Nanobody design against a metagenomic tail protein

A tyrosine in a short helix marks this site on the target, a tail protein from metagenomes, of which the sequence shown may be one domain. A second helix and the adjoining loops complete the surface. The binder is a nanobody (VHH). All structures and all changes in binding described here are computed, not measured.

Target sequence: MANPNYEFQGLPDETERIVVTDVAQQFTTAQYMKNSSPAIAVVITCETHQIRFCLGGSTPTAGATGLGHILYVGQSLRLSSGRAIQTFSFINHTDQSAGVIQATWEFEPGV

Starting nanobody: QVQLVESGGRLVQTGGSLRLSCAASGDTSSINELGWFRQAPGKEREFVAAIFWGNGRAYYADSVAGRFTISRDNAKNTVALQMNSLKPEDTAIYYCAADVLSDTDSFEFYWGQGTQVTVSS

Modelled complex:
Amino acid sequence: MANPNYEFQGLPDETERIVVTDVAQQFTTAQYMKNSSPAIAVVITCETHQIRFCLGGSTPTAGATGLGHILYVGQSLRLSSGRAIQTFSFINHTDQSAGVIQATWEFEPGV
Amino acid sequence: QVQLVESGGRLVQTGGSLRLSCAASGDTSSINELGWFRQAPGKEREFVAAIFWGNGRAYYADSVAGRFTISRDNAKNTVALQMNSLKPEDTAIYYCAADVLSDTDSFEFYWGQGTQVTVSS
Repeated sequence: MANPNYEFQGLPDETERIVVTDVAQQFTTAQYMKNSSPAIAVVITCETHQIRFCLGGSTPTAGATGLGHILYVGQSLRLSSGRAIQTFSFINHTDQSAGVIQATWEFEPGV
Repeated sequence: QVQLVESGGRLVQTGGSLRLSCAASGDTSSINELGWFRQAPGKEREFVAAIFWGNGRAYYADSVAGRFTISRDNAKNTVALQMNSLKPEDTAIYYCAADVLSDTDSFEFYWGQGTQVTVSS
């Protein structure tokens, strides 16, 4: 059972530089699993060029009429649930723009 | 709940090949990814390969890229790991693992019992 009176602050682990592509991507279990334990959160910052993303199982598409939220250069996003991390899907807003996200994974203490 | 059963681990010679299989059963409709981890004695469990269930995209650890291939069998709930050009450092217990989407904020991650692969010099 979770401890309802204890505020979790995940321990930051390595920062990963991810080049965003023109084909929708997701995070992989290789990225969010450490020693058989999943991350509890990820902090993402967008740089170089804006990207599109979806949550909940939808697939983003590029272009001015594409599907997905826009994460602008310099904006950050924190995903703090397993479902959000698993379903976060992202793509370049504009083909060949080579957007980048920097991602830092947070794990429970003692992992 | 998801149950995973690995098979195919055995002793092989350096340079040999081996095919592992993993069958998933139970409540398999929400599998996000299915794949393989391995653990050598005294080491941390490490990622080997996985496949996204929805679109079939596969990905690999750098240490096995080009030598191992993960595939889905025509039966929807089975993955196979073809291991070629085996090295002694591939010796490990290989675990099938399923990353399952649940209705909660928590991850649901399931492990098989493991199958031993031993690569002799």

Numbering runs sequentially along each chain and follows no antibody scheme. The tyrosine is target Y32, which shares its helix with T29 and A30; the second helix carries G82, R83, I85, Q86 and T87. At the start, the nanobody's CDR3 spans both helices, CDR1 and CDR2 lie around target T28 and T29, and framework residues meet target A30, N35 and S36. Every edit is to the nanobody and is made on the template, meaning the best design so far.

1. The change is E33S, in CDR1, and the computed verdict is stabilizing for binding. The glutamate lies against target T29 and hydrogen-bonds to its backbone and to target Y32, whereas the serine only grazes T29. Lost contacts do not explain a gain, though the glutamate's bonds may not repay the cost of burying its charge in this setting. E33S enters the template.

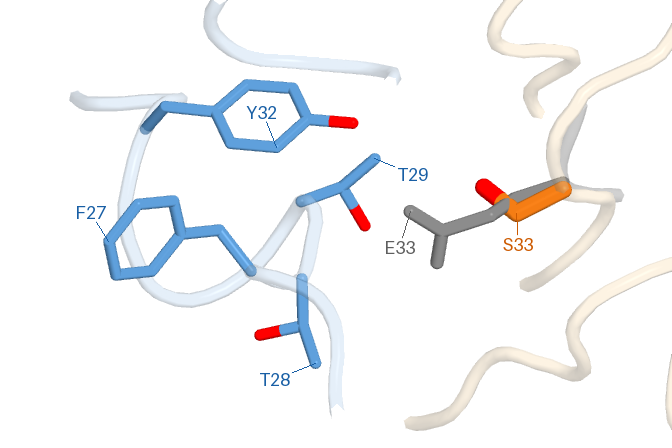
E33S beside target F27, T28, T29 and Y32, with the old side chain gray, the new one orange and target residues blue. These views use one predicted model apiece and draw its polar contacts as dashes; a bond that most other predictions lack is treated as absent in the text.

2. In our computational screen, T104I in CDR3 is predicted to weaken binding greatly. The threonine makes only glancing contact with target R83, and with isoleucine the complex has no reliable model. So faint a contact says little about the cause; the loop may need a polar residue here to hold its shape. T104 stays.

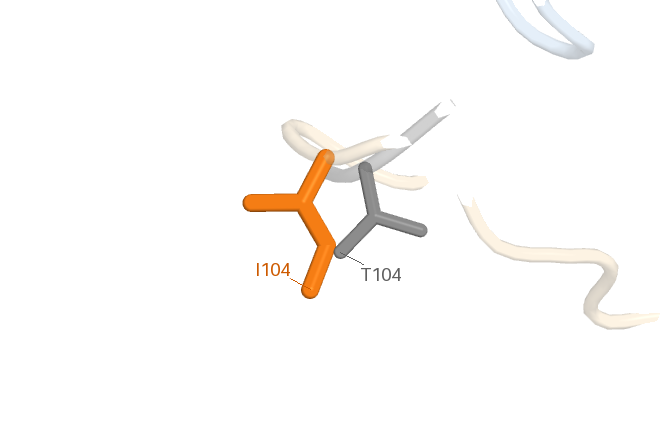
T104I laid onto the template's pose, with no target residue near enough to draw.

3. The F109Y variant, also in CDR3, is expected to bind more weakly than the template. The phenylalanine rests against target T29, Y32 and M33, while the tyrosine keeps T29 and M33 but loses Y32. The added hydroxyl gains no hydrogen bond to the target and may shift the ring on this largely nonpolar patch. The edit is dropped.

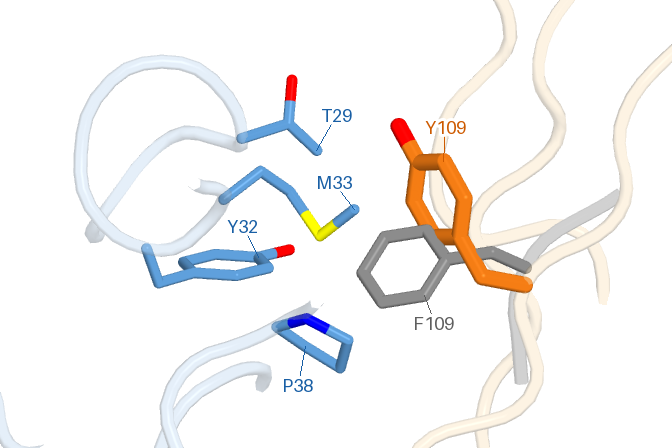
F109Y with target T29, Y32, M33 and P38.

4. For S102Y in CDR3, the modelled verdict is strongly destabilizing for binding. The serine's backbone hydrogen-bonds to target R83, and the tyrosine variant cannot be placed with confidence. A backbone bond needs no particular side chain, so the likelier problem is that a large ring disturbs how the loop sits on the second helix. S102 stays.

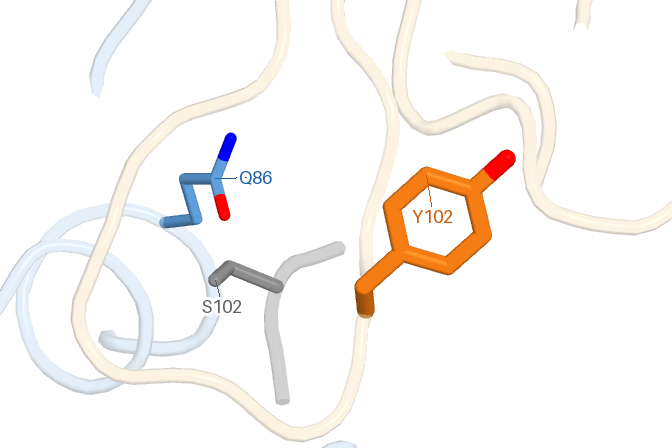
S102Y next to target Q86.

5. N32S in CDR1 is predicted to weaken binding sharply. The nanobody's asparagine only brushes target Q26, Y32 and Q86, yet shortening it to serine leaves no dependable binding pose. Those light contacts hardly account for the size of the loss, and the template is unchanged.

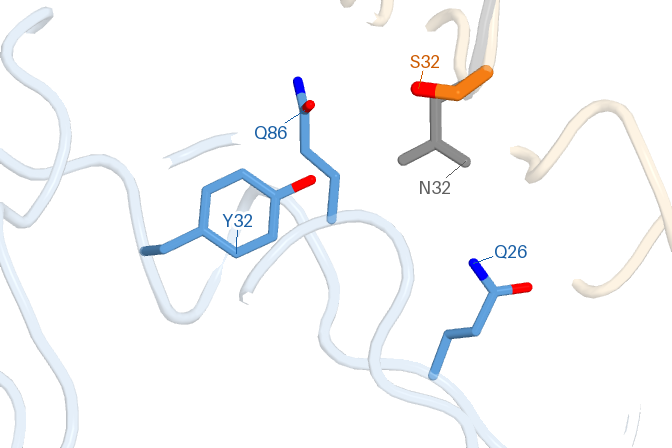
N32S laid onto the template's pose, near target Q26, Y32 and Q86.

6. The N32Q variant is expected to show much weaker binding than the template. Longer than asparagine by a methylene, glutamine reaches the backbone of target Q86 and hydrogen-bonds to it. The contacts do not explain the result, but they show that a new bond need not make a better design. The edit is discarded.

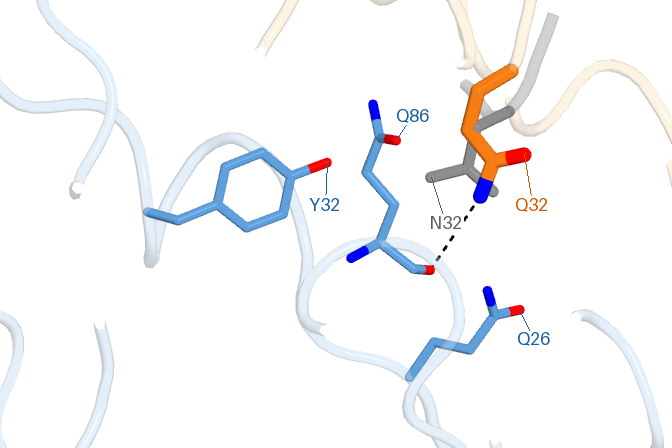
N32Q with target Q26, Y32 and Q86.

7. The changes are N32L and S102W together, and the computed verdict is heavily destabilizing. Leucine puts a nonpolar group near target Q26, Y32 and Q86, and tryptophan puts a bulky ring where the serine's backbone bonds to target R83. No trustworthy pose results. Either edit could be responsible, since both positions have already proved sensitive, and neither is kept.

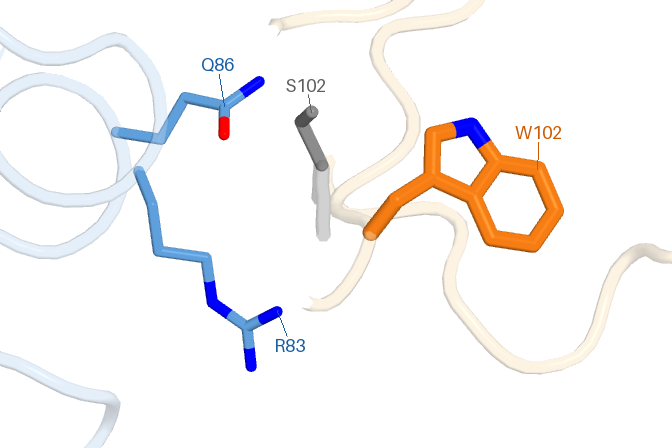
S102W laid onto the template's pose, near target R83 and Q86.

8. The screen predicts that D99T in CDR3 weakens binding severely. The aspartate fits against target T29, Y32 and Q86 and hydrogen-bonds to Y32 and Q86, linking the helices. With threonine, the modelled complex becomes uncertain. A neutral, branched side chain with shorter reach probably cannot replace the carboxylate, so D99 stays.

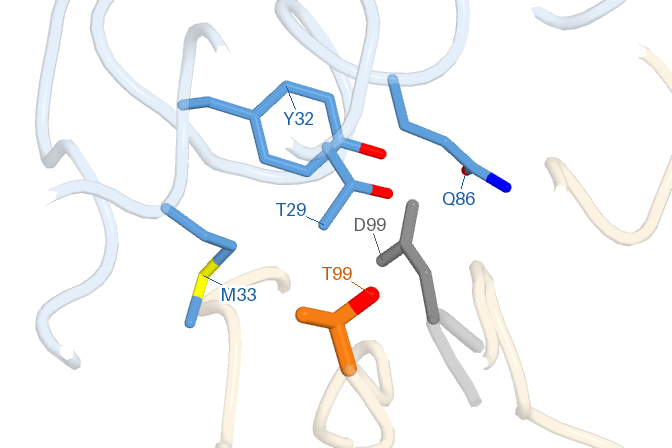
D99T among target T29, Y32, M33 and Q86.

9. The variant combining Y59Q in CDR2 with S102Y is expected to bind far more weakly than the template. It removes the ring that lies on target T28 and again enlarges the residue whose backbone bonds to target R83, leaving no credible pose. S102Y does comparable harm alone, so the effect of Y59Q cannot be read from this pair. Both are dropped.

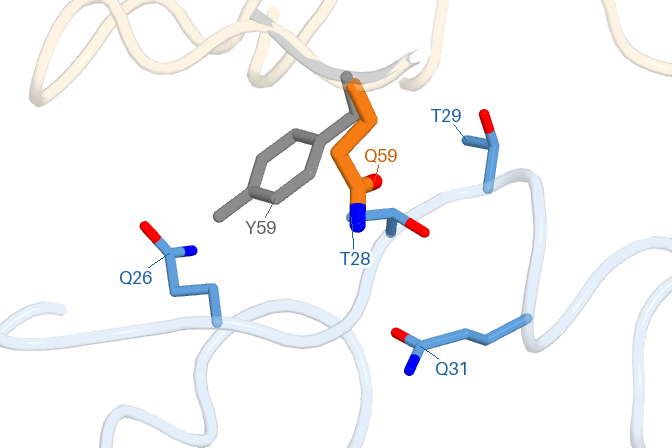
Y59Q laid onto the template's pose, near target Q26, T28, T29 and Q31.

10. D99P receives a computed verdict of strongly destabilizing for binding. Proline has no side-chain group to bond with target Y32 or Q86, and it constrains the backbone near the start of CDR3. The variant has no well-defined pose. As with threonine, loss of the carboxylate is a plausible cause, and the aspartate remains.

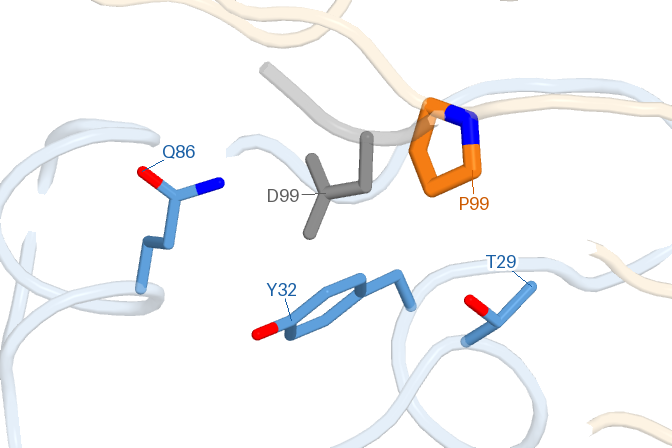
D99P with target T29, Y32 and Q86.

11. In the screen, F109V is predicted to weaken binding by a wide margin. Valine still meets target M33 but lacks the ring's reach to target T29 and Y32. Framework contacts go too, as nanobody F37 leaves target M33 and nanobody E44 leaves target N35. The ring seems to help seat this whole side of the interface, and it is retained.

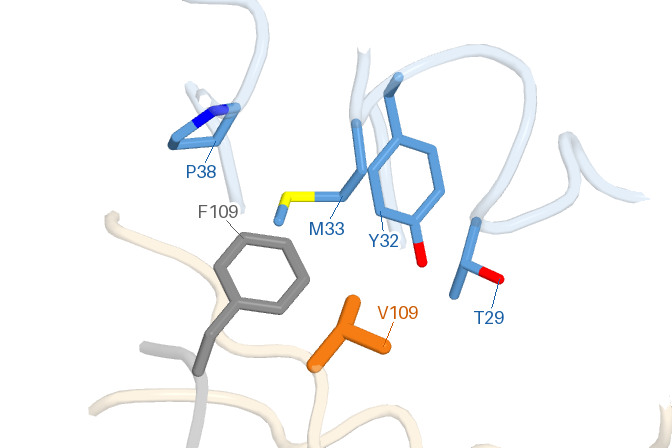
F109V with target T29, Y32, M33 and P38.

12. The N32K variant is expected to show stronger binding than the template. Where asparagine makes only light contact, lysine lies along target Q86 and hydrogen-bonds to target Y32 and the backbones of F27 and Q86. Nanobody S33 and D99 gain bonds to target T29, although D99 loses its packing there and nanobody F52 loses target Q26. Length combined with a charged tip that can donate to several acceptors probably explains why lysine suits this spot when serine and glutamine do not. N32K joins the template.

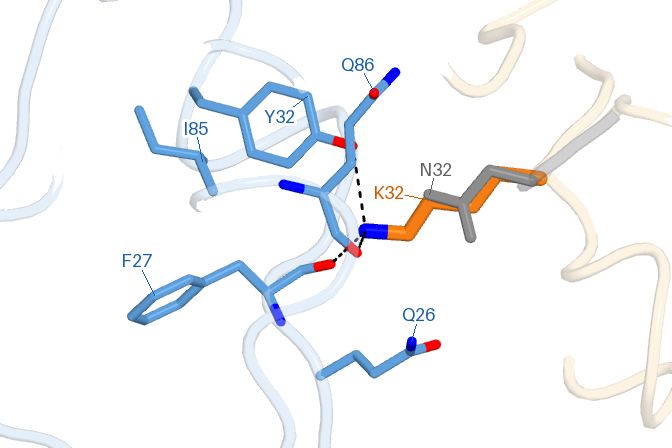
N32K among target Q26, F27, Y32, I85 and Q86.

13. The change is F109V, now on the template carrying K32, and the modelled verdict is destabilizing. Here the phenylalanine contacts target T29 and M33, and valine again holds only M33. The penalty is smaller than before but still clear, consistent with a side chain too short to cover the patch. F109 stays.

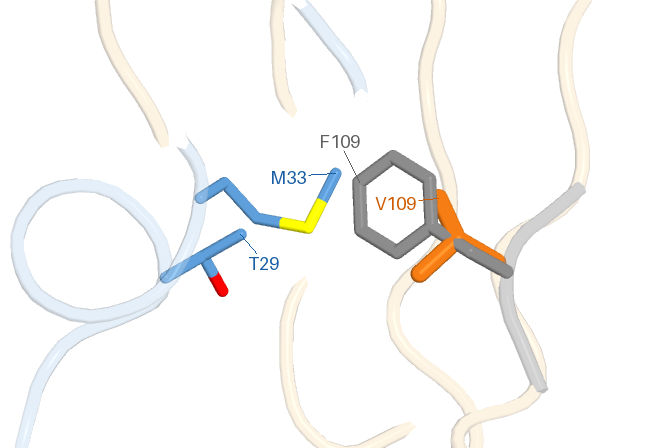
F109V beside target T29 and M33.

14. K32Y and F107L together are predicted to weaken binding greatly. The CDR1 edit removes the amine that bonds to target F27, Y32 and Q86. The CDR3 edit shrinks a ring nestled among target Y32, P38, G82, I85 and Q86. The model finds no convincing arrangement, and the loss cannot be assigned to either edit alone. Neither is carried forward.

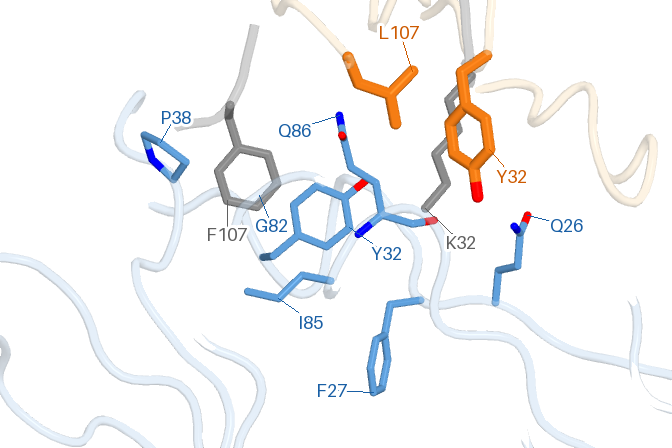
K32Y and F107L laid onto the template's pose, near target Q26, F27, Y32, P38, G82, I85 and Q86.

15. The variant with S33E and L101Y is expected to bind more strongly than the template. The restored glutamate keeps the serine's hydrogen bond to target T29, adds a bond to that residue's backbone and packs against T28 and T29. In CDR3, the tyrosine keeps the leucine's contact with target Q86, extends over T87 and hydrogen-bonds to Q26. Nanobody Y59 trades a bond to target T29 for one to the A30 backbone, while D99 gains packing on T29 and F109 on P38. Nanobody K32 loses its bond to the Q86 backbone, and F37 its contact with T29.
The edits are not tested separately on this template, so they share the credit. Given variant 1, the value of glutamate may depend on its neighbors, which now include a positive K32. Both edits enter the template.

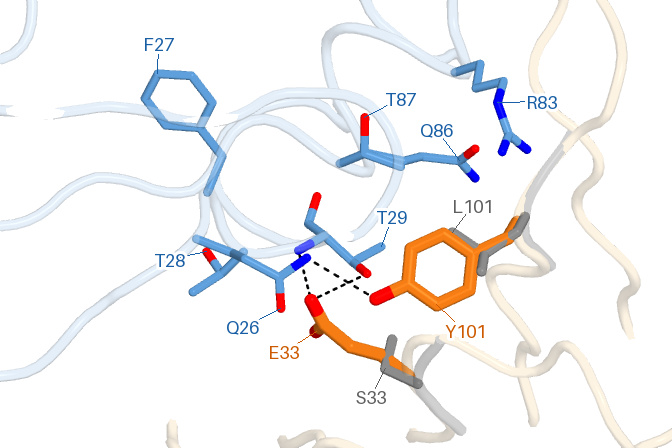
S33E and L101Y with target Q26, F27, T28, T29, R83, Q86 and T87.

16. For F109G, the computed verdict is severely destabilizing for binding. The ring now covers target T29, Y32, M33 and P38, and glycine removes it entirely while making the backbone more flexible. No reliable pose remains. Together with the tyrosine and valine variants, this suggests that the patch needs a large, fully nonpolar side chain. The edit is dropped.

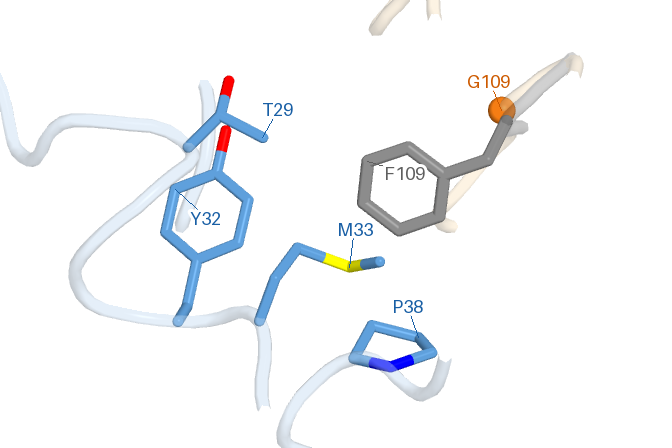
F109G laid onto the template's pose, near target T29, Y32, M33 and P38.

17. Our screen predicts that D99Y weakens binding sharply. In this template the aspartate hydrogen-bonds to target T29, Y32 and Q86, and with tyrosine the nanobody's placement is uncertain. The ring is probably too large for this polar junction and, like threonine and proline, offers no carboxylate. D99 stays.

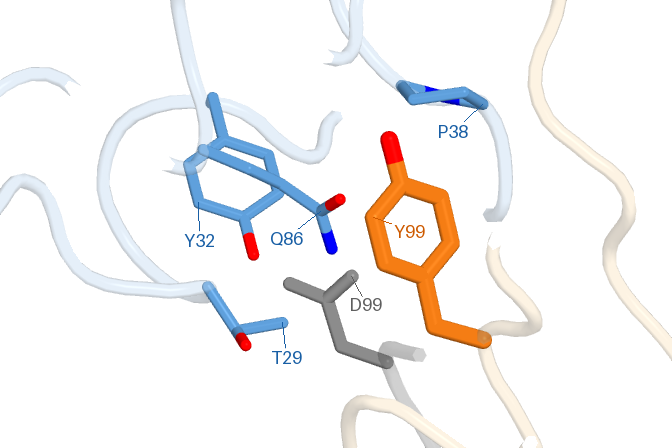
D99Y with target T29, Y32, P38 and Q86.

18. The F107Y variant is expected to bind about as well as the template. Tyrosine preserves the ring's contacts with target Y32, P38, G82 and Q86. It loses I85 but reaches A39 and hydrogen-bonds to its backbone, and these changes may cancel. Unlike at nanobody position 109, the added hydroxyl finds a partner. With no clear gain, the template keeps F107.

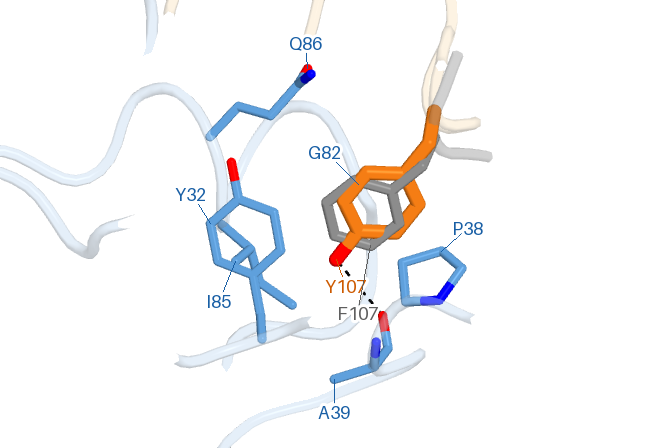
F107Y among target Y32, P38, A39, G82, I85 and Q86.

19. The change is D103E in CDR3, and the modelled verdict is neutral for binding. Aspartate and glutamate alike only skim target R83. The longer side chain keeps the same charge and forms no salt bridge with the arginine, which fits the lack of effect. D103 stays.

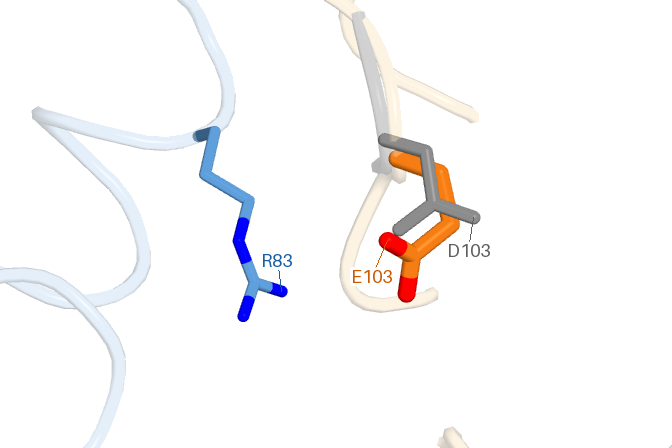
D103E near target R83.

The best design overall is variant 15. It differs from the start by N32K and L101Y, since position 33 has returned to glutamate. It is predicted to bind far better than the starting nanobody, and its interface is modelled with confidence.

Final nanobody: QVQLVESGGRLVQTGGSLRLSCAASGDTSSIKELGWFRQAPGKEREFVAAIFWGNGRAYYADSVAGRFTISRDNAKNTVALQMNSLKPEDTAIYYCAADVYSDTDSFEFYWGQGTQVTVSS

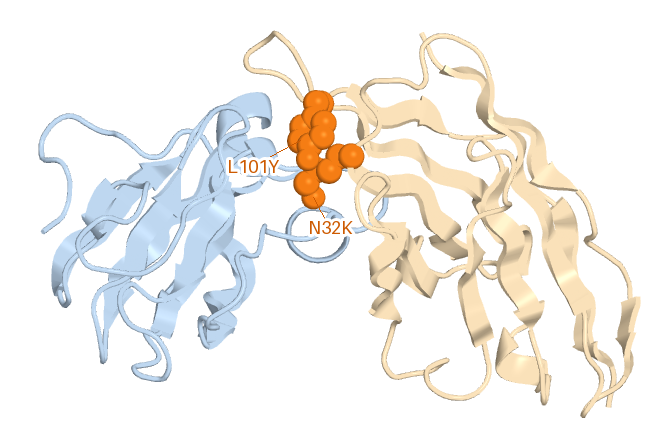
The whole final complex, with the target pale blue, the nanobody pale orange and the side chains that differ from the start as orange spheres.

For this target, the predictions favor a polar center flanked by aromatic rings. At the center, target T29, Y32 and Q86 want a compact carboxylate at nanobody position 99. Beside it, position 32 favors lysine, whose long, positive side chain reaches target Y32 and the F27 backbone. On the flank, position 109 favors phenylalanine over target T29, Y32, M33 and P38, while position 107 accepts phenylalanine or tyrosine between target Y32, P38 and the second helix. Tyrosine at 101, reaching target Q26, Q86 and T87, is favored in combination with glutamate at 33 against T28 and T29. Nanobody Y59 and the CDR3 backbone at 100, 102 and 105 add further hydrogen bonds in the final model.

The predictions argue against replacing D99, shrinking F109 or giving it a hydroxyl, and using serine or glutamine at position 32. They also disfavor a bulky ring at 102 and isoleucine at 104, even though those side chains seem peripheral in the template. Position 103 tolerates either acidic residue.